# Tuning a minibinder against a small heat shock protein domain

The target is an SHSP (small heat shock protein) domain-containing protein from the Pentapetalae, a group of flowering plants, and the sequence here may be a single domain of it. The site is mostly β-strand, bordered by loops rich in tryptophan and proline.

Target sequence: MLAEGDKQLDASVVDLGPPADWVKIRVRETKDCFEVYALVPGLLREEVQVQSDPAGRVVITGQPEQLDNPWGITPFKKVVNLPARIDPLQTSAVVSLHGRLFVRVPFEQ

Starting minibinder, 93 residues: GNNGGSARVRIRQVSDEELERNYGTKKEEDRKESLKILPERVELRAKTIDEARRLGRLAVKEIFPELLAKDPKKFDKIVELIVKRVEEKRRQQ

This is the structural model for those sequences.
Amino acid sequence: MLAEGDKQLDASVVDLGPPADWVKIRVRETKDCFEVYALVPGLLREEVQVQSDPAGRVVITGQPEQLDNPWGITPFKKVVNLPARIDPLQTSAVVSLHGRLFVRVPFEQ
Amino acid sequence: GNNGGSARVRIRQVSDEELERNYGTKKEEDRKESLKILPERVELRAKTIDEARRLGRLAVKEIFPELLAKDPKKFDKIVELIVKRVEEKRRQQ
């Protein structure tokens, strides 16, 4: 796949608050959903929160319990603006122990 | 139900194997991406190169929990690459 440039219309991603450039986010569009993949190294499931709304906004919030963690991770809030309406009730997310977060975001019915 | 505006998405914890099976991503690629941020994050916290090495070791153990036992030379090499990049960043500031 080509390197990510800003022109793949997958998503606008912005920080609310201090920049968190270490949080890497990729967005893919499939036939029936968006897939939002985020690397949030060093964060446990309890330290990550995901919110979405029908207008296509997905907000990923990280809140490390230990601010002196080995990764040097600080709190962040990323807003991913998807280019279509979505179904928040069917949106789901999984995370692995190593900070690999995947959010499946079905289109609005 | 009525979920006007924003709704919280339930996050389920899964193994790396389940994640790869269900989403087609590769753990090795994700681990490489996570390694790319370590020099900057370690540099921001470490006051000395010895501390940078210590922090780097802790972070690499978290990314690759089996590596130190399976291949300690590779583990050490990764840590030293992180430390070397921290040294380079400090010289370029």

An extended stretch of the binder, from Ala7 to Val14, forms backbone hydrogen bonds with the target strands carrying Val50 and Val95. The binder's first helix and the following loop lie near target Arg100 and Phe102, while its second and third helices gather around target Trp71.

All structures and binding effects here are computed, not measured, and may be mistaken. Each trial is compared with the baseline, the best design up to that point.

## Around target Arg100 and Trp71

Trial 1 tests p.Asp16Pro, and for this variant the predicted strength of binding shrinks sharply. Binder Asp16, in the first helix, hydrogen-bonds to target Ser96 and forms a salt bridge with target Arg100. Proline has no carboxylate, lacks an amide hydrogen and constrains the backbone, any of which could matter. The variant cannot be placed reliably on the target, so its contacts are unknown, and the starting design stays as the baseline.

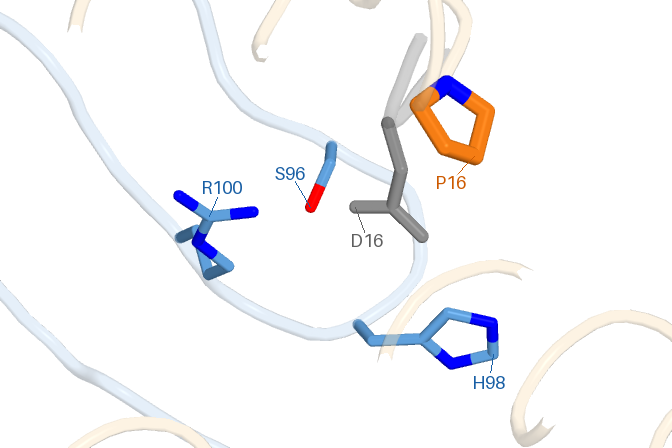
The p.Asp16Pro site is shown with the old side chain in gray, the new one in orange, and target Ser96, His98 and Arg100 in blue. Throughout, dashed lines are the polar contacts of just the one model drawn; some don't hold up in repeat predictions, and the text doesn't count them.

When introduced together in trial 2, p.Lys27Leu and p.Phe64Tyr greatly improve predicted binding. Binder residue 27, early in the second helix, lies against target Arg100 as either lysine or leucine. Leucine plausibly suits this spot because it covers the arginine without bringing a second positive charge. Binder residue 64, in a loop, makes no lasting target contact in either form, but the trial cannot divide the credit. The gain comes despite the loss of binder Glu20's salt bridge to target Arg100. Both substitutions enter the baseline.

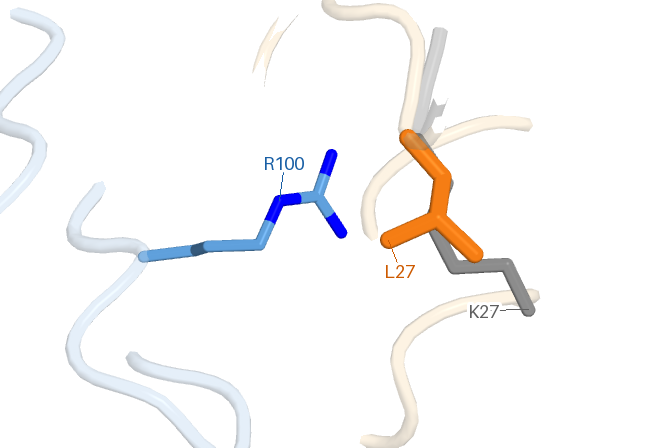
The p.Lys27Leu substitution is shown beside target Arg100.

In trial 3, modeling suggests that upon p.Leu38Ile the binder loses affinity. Both side chains reach from the second helix to target Trp71, but isoleucine branches at the β-carbon, which changes its shape and makes it less comfortable in a helix. Binder Ala59 loses touch with target Pro70, hinting at disturbed packing, although contacts appear elsewhere and the cause is uncertain. The binder keeps Leu38.

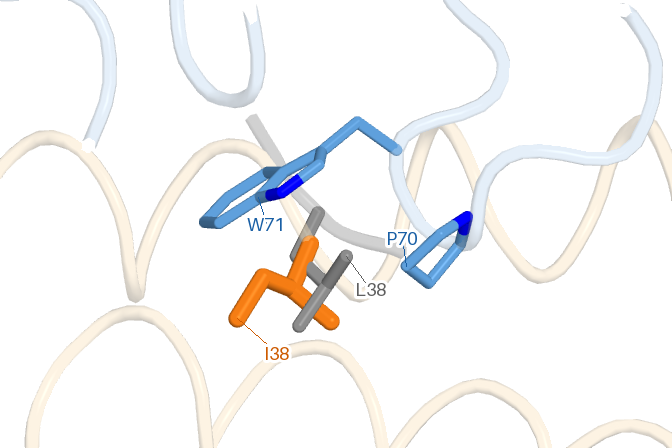
The p.Leu38Ile substitution is shown with target Pro70 and Trp71.

Trial 4 combines p.Leu27Gly and p.Glu62Tyr, and the predicted binding outlook is negative. Glycine gives up nearly all contact with target Arg100 and tends to loosen a helix. In the third helix, binder Tyr62 trades the glutamate's hydrogen bond to target Trp71 for bonds to the backbone of target Gly42 and Gly99, and rests against target Gly42, Trp71 and His98. Meanwhile binder Ser34 and Ile63 come away from that tryptophan. Either substitution could be responsible, and neither is kept.

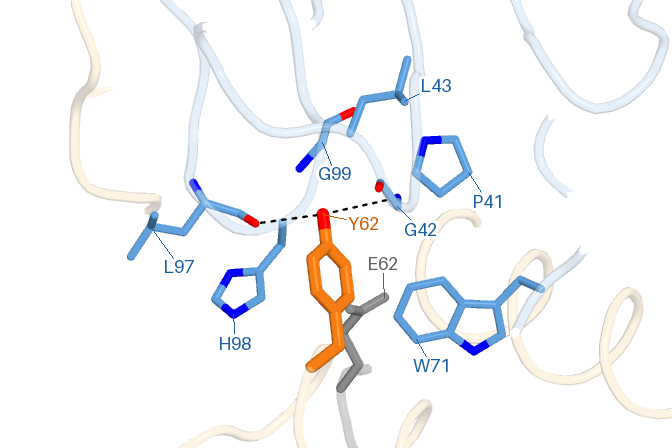
The p.Glu62Tyr substitution is shown among target residues including Gly42, Trp71, His98 and Gly99.

The pair in trial 5, p.Gly1Phe and p.Thr25Tyr, is expected to leave the strength of the complex about unchanged. The binder's first residue finds no stable partner either way. In the loop before the second helix, binder Thr25 touches target Tyr37, and tyrosine extends this to target Arg100 and Phe102, with a hydrogen bond to the backbone of target Ala38. However, binder Asp30 loses its salt bridge to target Arg100, so gains and losses may cancel. The baseline stands.

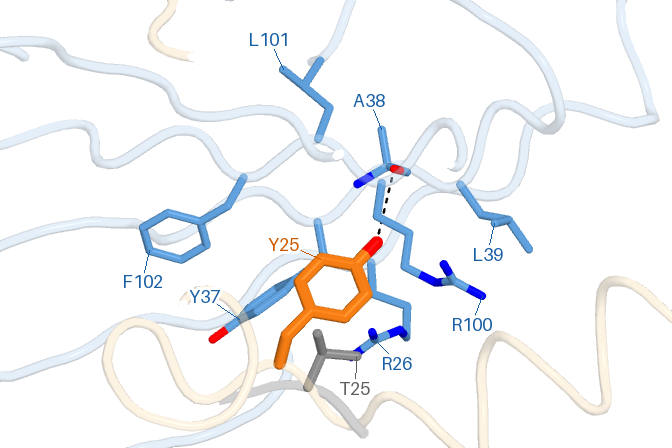
The p.Thr25Tyr substitution is shown with target residues including Tyr37, Ala38, Arg100 and Phe102.

## The extended segment along the target strands

For the p.Arg12Lys variant of trial 6, the computed strength of binding persists. Binder residue 12 keeps its backbone hydrogen bonds to target Ala93 and Val95, although lysine lacks the arginine's contact with target Val94. The main chain seems to do most of the work here, at least between these two long, basic residues. Arginine is retained.

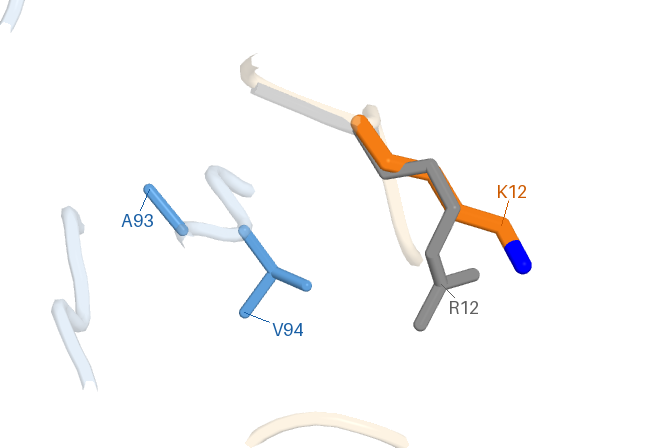
The p.Arg12Lys substitution is shown next to target Ala93 and Val94.

Introduced in trial 7, p.Ala7Leu has no appreciable effect on predicted binding. The backbone pairing with target Ser52 survives, and the larger side chain now reaches target Pro88 and Leu89. Extra hydrophobic contact at this end of the segment apparently adds little, and the baseline keeps alanine.

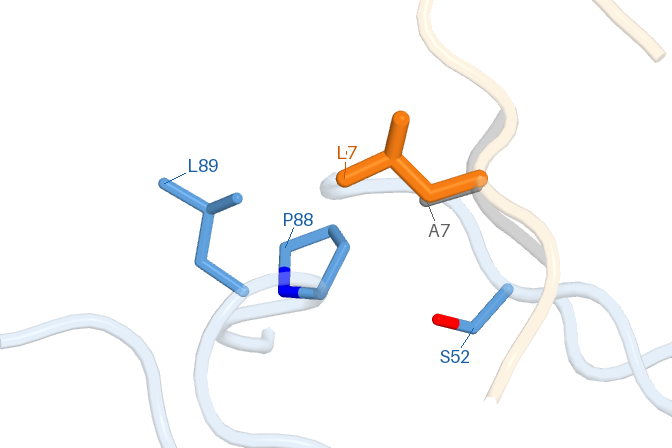
The p.Ala7Leu substitution is shown with target Ser52, Pro88 and Leu89.

## The first and second helices

Trial 8 pairs p.Leu27Ile with p.Leu38Ile, and modeling suggests that the binder loses affinity. Binder Ile27 only grazes target Arg100, where leucine sits against it. Binder Ile38 still meets target Trp71, but its neighbor Ile37 loses contact with target Pro41. Since p.Leu38Ile is unfavorable alone, it could account for the result, and the cost of p.Leu27Ile remains open. Both leucines stay.

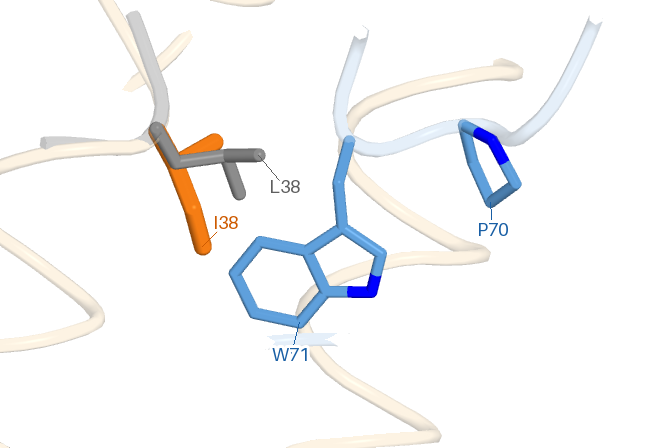
The p.Leu38Ile substitution of this pair is shown beside target Pro70 and Trp71.

For p.Glu33Leu, in trial 9, the predicted binding outlook is neutral. Glutamate and leucine both lie against target Lys24 and Leu39 from the second helix. This contact probably relies on the aliphatic part of the side chain, with little need for the charge. The substitution is not adopted.

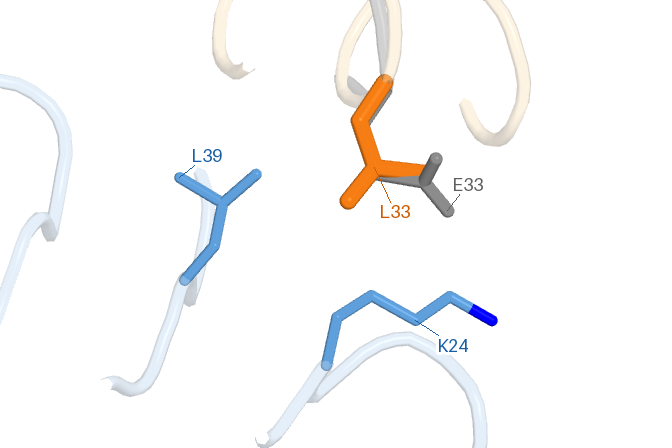
The p.Glu33Leu substitution is shown with target Lys24 and Leu39.

In trial 10, p.Asp16Tyr is expected to weaken the complex severely. The aspartate's links to target Ser96 and Arg100 give way to a hydrogen bond and packing with target His98. Farther along, binder Thr25 comes off target Tyr37 and binder Leu27 off target Arg100. Taken with the proline result, this suggests that the position prefers a small, polar or acidic residue, and that a bulky ring unsettles the surrounding interface. Aspartate stays.

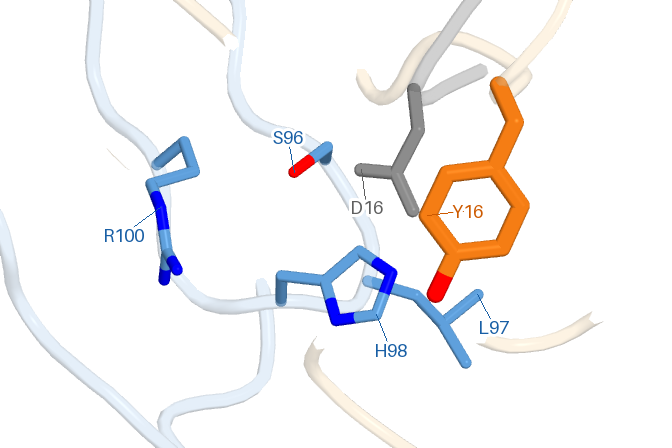
The p.Asp16Tyr substitution is shown with target Ser96, Leu97, His98 and Arg100.

For the p.Arg41Ile variant in trial 11, the modeled strength of binding falls steeply. Binder Arg41, in the second helix, lies against target Trp22 and Trp71 and hydrogen-bonds to the backbone of target Trp71 and Gly72. Arginine suits such a loop, since it can lie along aromatic rings while donating hydrogen bonds to exposed carbonyls. Isoleucine retains only the contact with target Trp22, which likely explains the drop. The baseline keeps arginine.

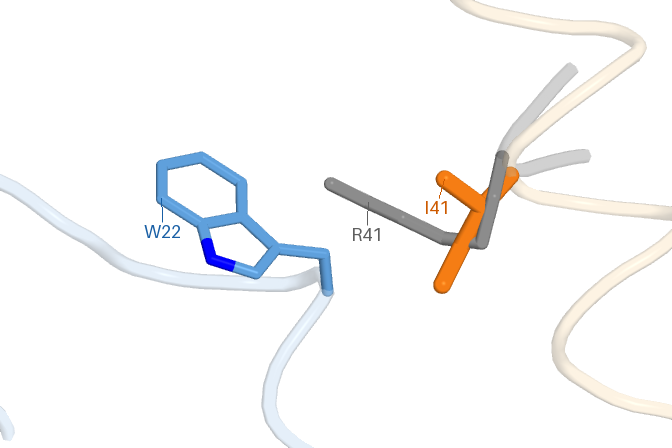
The p.Arg41Ile substitution is shown near target Trp22, with the old binder superimposed on the new pose.

Introduced together in trial 12, p.Gly5Asp and p.Ile37Met have essentially no effect on predicted binding. Binder residue 5, in the N-terminal loop, only brushes target Ser52, Asp53 and Pro54 in either form. In the second helix, binder Met37 keeps the isoleucine's contacts with target Trp22, Pro41 and Trp71 and adds target Lys24. This patch seems to accept either hydrophobic shape. Neither substitution is carried forward.

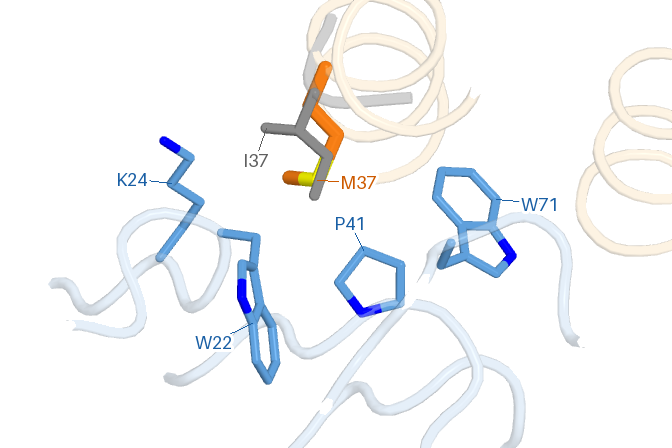
The p.Ile37Met substitution is shown with target Trp22, Lys24, Pro41 and Trp71.

In trial 13, modeling suggests that upon p.Pro39Ala the binder gains affinity. Neither residue has a persistent contact with the target, so the effect is presumably indirect. Proline interrupts the hydrogen bonding of a helix, and alanine may let the second helix settle more favorably. Consistent with that, binder Ile37 now reaches target Lys24, binder Leu38 reaches target Pro41, and binder Arg45 bonds to the backbone of target Pro70. Some contacts go, including that of binder Arg41 with target Trp22. The substitution joins the baseline.

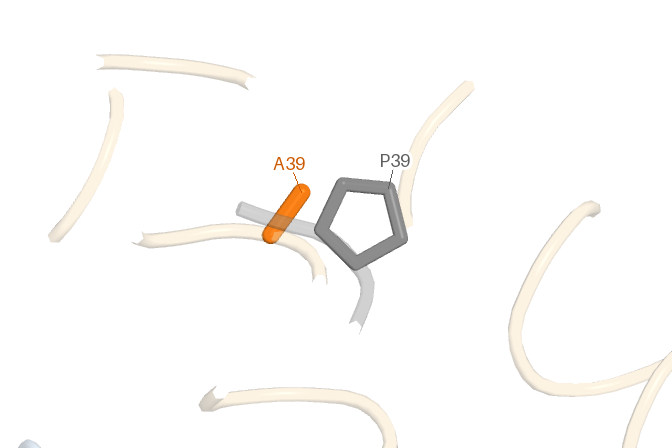
The p.Pro39Ala substitution is shown with the old binder superimposed on the new pose and no target residue near enough to draw.

Trial 14 makes p.Leu19Ser, and the predicted binding outlook is positive. Binder Leu19, in the first helix, rests against target Arg100, which serine scarcely reaches. Binder Asp16 exchanges its links to target Ser96 and Arg100 for a hydrogen bond to target His98, so those earlier links are evidently not essential in every setting. Binder Arg8 and Ile11 gain contacts with target Gln49 and Arg45, respectively. A smaller side chain may let the region reseat, but the contacts do not clearly explain the gain. Serine is carried forward.

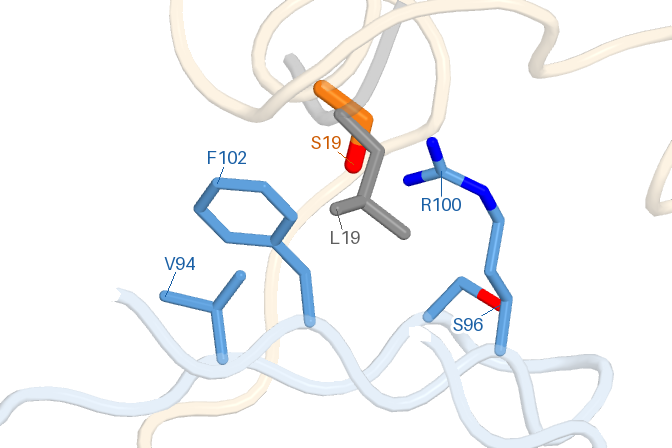
The p.Leu19Ser substitution is shown with target Val94, Ser96, Arg100 and Phe102.

## Loop contacts on binder and target

In trial 15, p.Thr25Glu is expected to leave the complex about as strong as before. In the current baseline, binder Thr25 uses its backbone to hydrogen-bond with target Arg26, Tyr37 and Arg100. Glutamate keeps the bonds to both arginines, loses the one to the tyrosine, and adds a salt bridge with target Arg26 and contact with target Arg28. The new charge pair may only repay the lost bond and the cost of shedding water. Threonine remains.

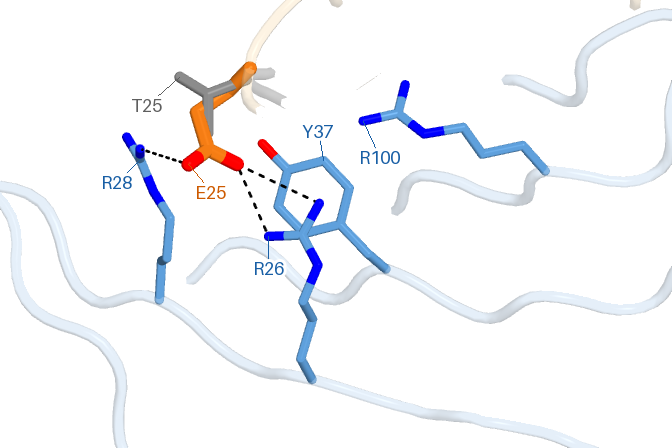
The p.Thr25Glu substitution is shown with target Arg26, Arg28, Tyr37 and Arg100.

For the p.Tyr23Trp variant of trial 16, the predicted strength of binding shrinks greatly. Binder Tyr23, in the loop after the first helix, covers target Val94 and Phe102 while its backbone bonds to target Arg100. Tryptophan covers the same pair, but the backbone bond switches to target Tyr37, and binder Thr25 loses its backbone bonds to the target. The larger ring seems to fit only by displacing the loop, and tyrosine is kept.

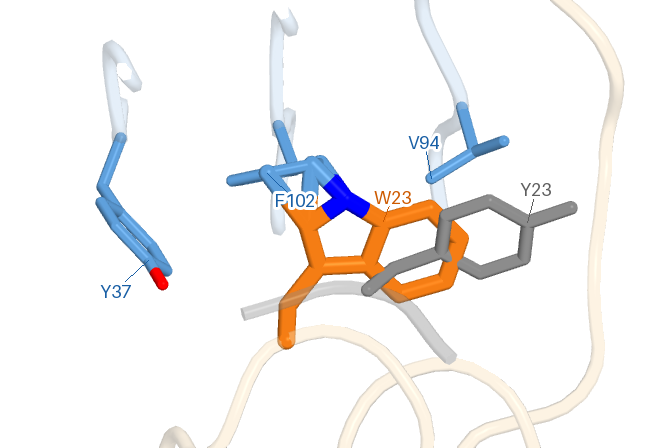
The p.Tyr23Trp substitution is shown with target Tyr37, Val94 and Phe102.

When introduced in trial 17, p.Arg41Val strongly impairs predicted binding. Valine still touches target Trp71 but cannot make the arginine's hydrogen bonds to the backbone of target Trp71 and Gly72. Backbone bonds from binder Tyr23 and Thr25 are lost too. Valine and isoleucine are both short, nonpolar and β-branched, so the shared problem is probably missing reach and hydrogen bonding, perhaps compounded by a poorer helix. Arginine stays.

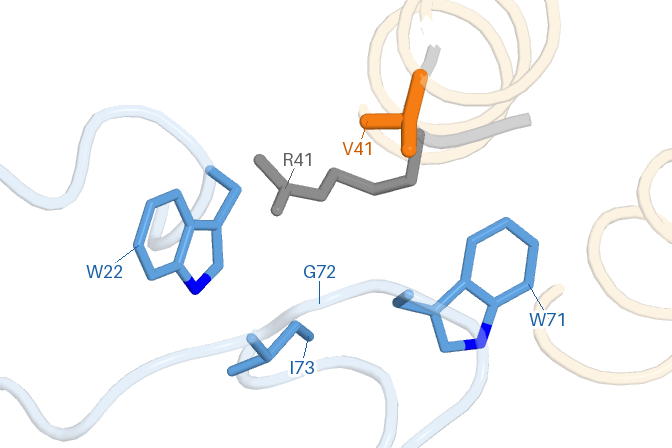
The p.Arg41Val substitution is shown with target Trp22, Trp71, Gly72 and Ile73.

In trial 18, modeling suggests that upon p.Val14Ala the binder loses a great deal of affinity. Binder Val14 ends the extended segment, pairing with the backbone of target Val95 and leaning on target Val94. Alanine preserves the pairing but loses that hydrophobic contact, touching target Ser96 instead. Binder Thr25 also loses its bonds to target Arg26 and Tyr37. Because binder Val14 and Tyr23 both rest on target Val94, the valine may complete a small cluster that positions the loop. The substitution is not kept.

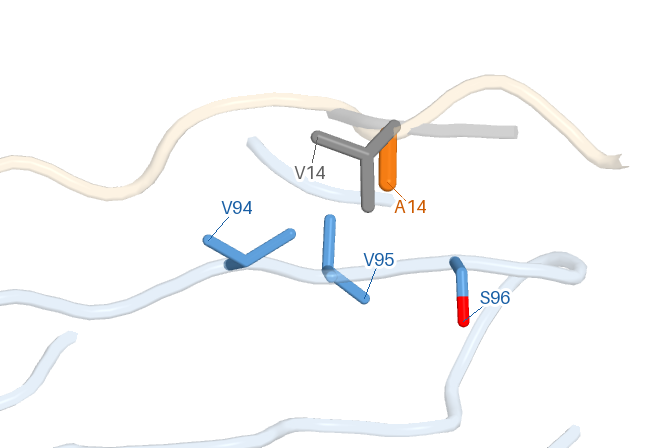
The p.Val14Ala substitution is shown with target Val94, Val95 and Ser96.

## The interface as a whole

The best design carries p.Leu19Ser, p.Lys27Leu, p.Pro39Ala and p.Phe64Tyr. It is predicted to bind far better than the starting design, and its interface is modeled with confidence.

Final sequence: GNNGGSARVRIRQVSDEESERNYGTKLEEDRKESLKILAERVELRAKTIDEARRLGRLAVKEIYPELLAKDPKKFDKIVELIVKRVEEKRRQQ

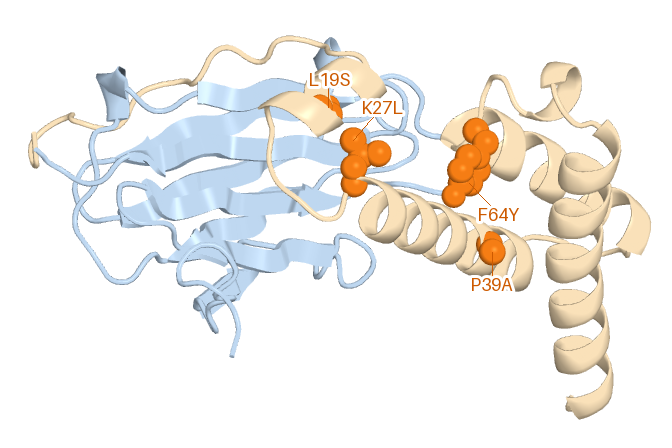
The whole final complex is shown with the target in pale blue, the binder in pale orange, and the side chains that differ from the start as orange spheres.

Along the target strands, the predictions favor an extended binder segment paired through its backbone, with branched hydrophobic side chains at Val9, Ile11 and Val14. Of these, only Val14 is tested, and the other two are inferred from their contacts. Near target Arg100, the favored binder has aspartate at 16, a small serine at 19 and tyrosine at 23, with the backbone of residue 25 placed for hydrogen bonding. Binder Asp30, also untested, pairs with target Arg26 and Arg100. Leucine looks suitable at binder position 27, though its benefit is seen only together with Tyr64.

At the target's Trp71 loop, the predictions favor a proline-free second helix in the binder, presenting a hydrophobic residue at 37, leucine at 38 and an arginine at 41 that reaches the target backbone. They argue against proline or tyrosine at binder position 16, alanine at 14, tryptophan at 23, and β-branched residues at 38 or 41. Added contacts at binder positions 7 and 25 bring no predicted gain, so the better prospect appears to be helping the existing anchors sit well, sometimes through residues that hardly meet the target.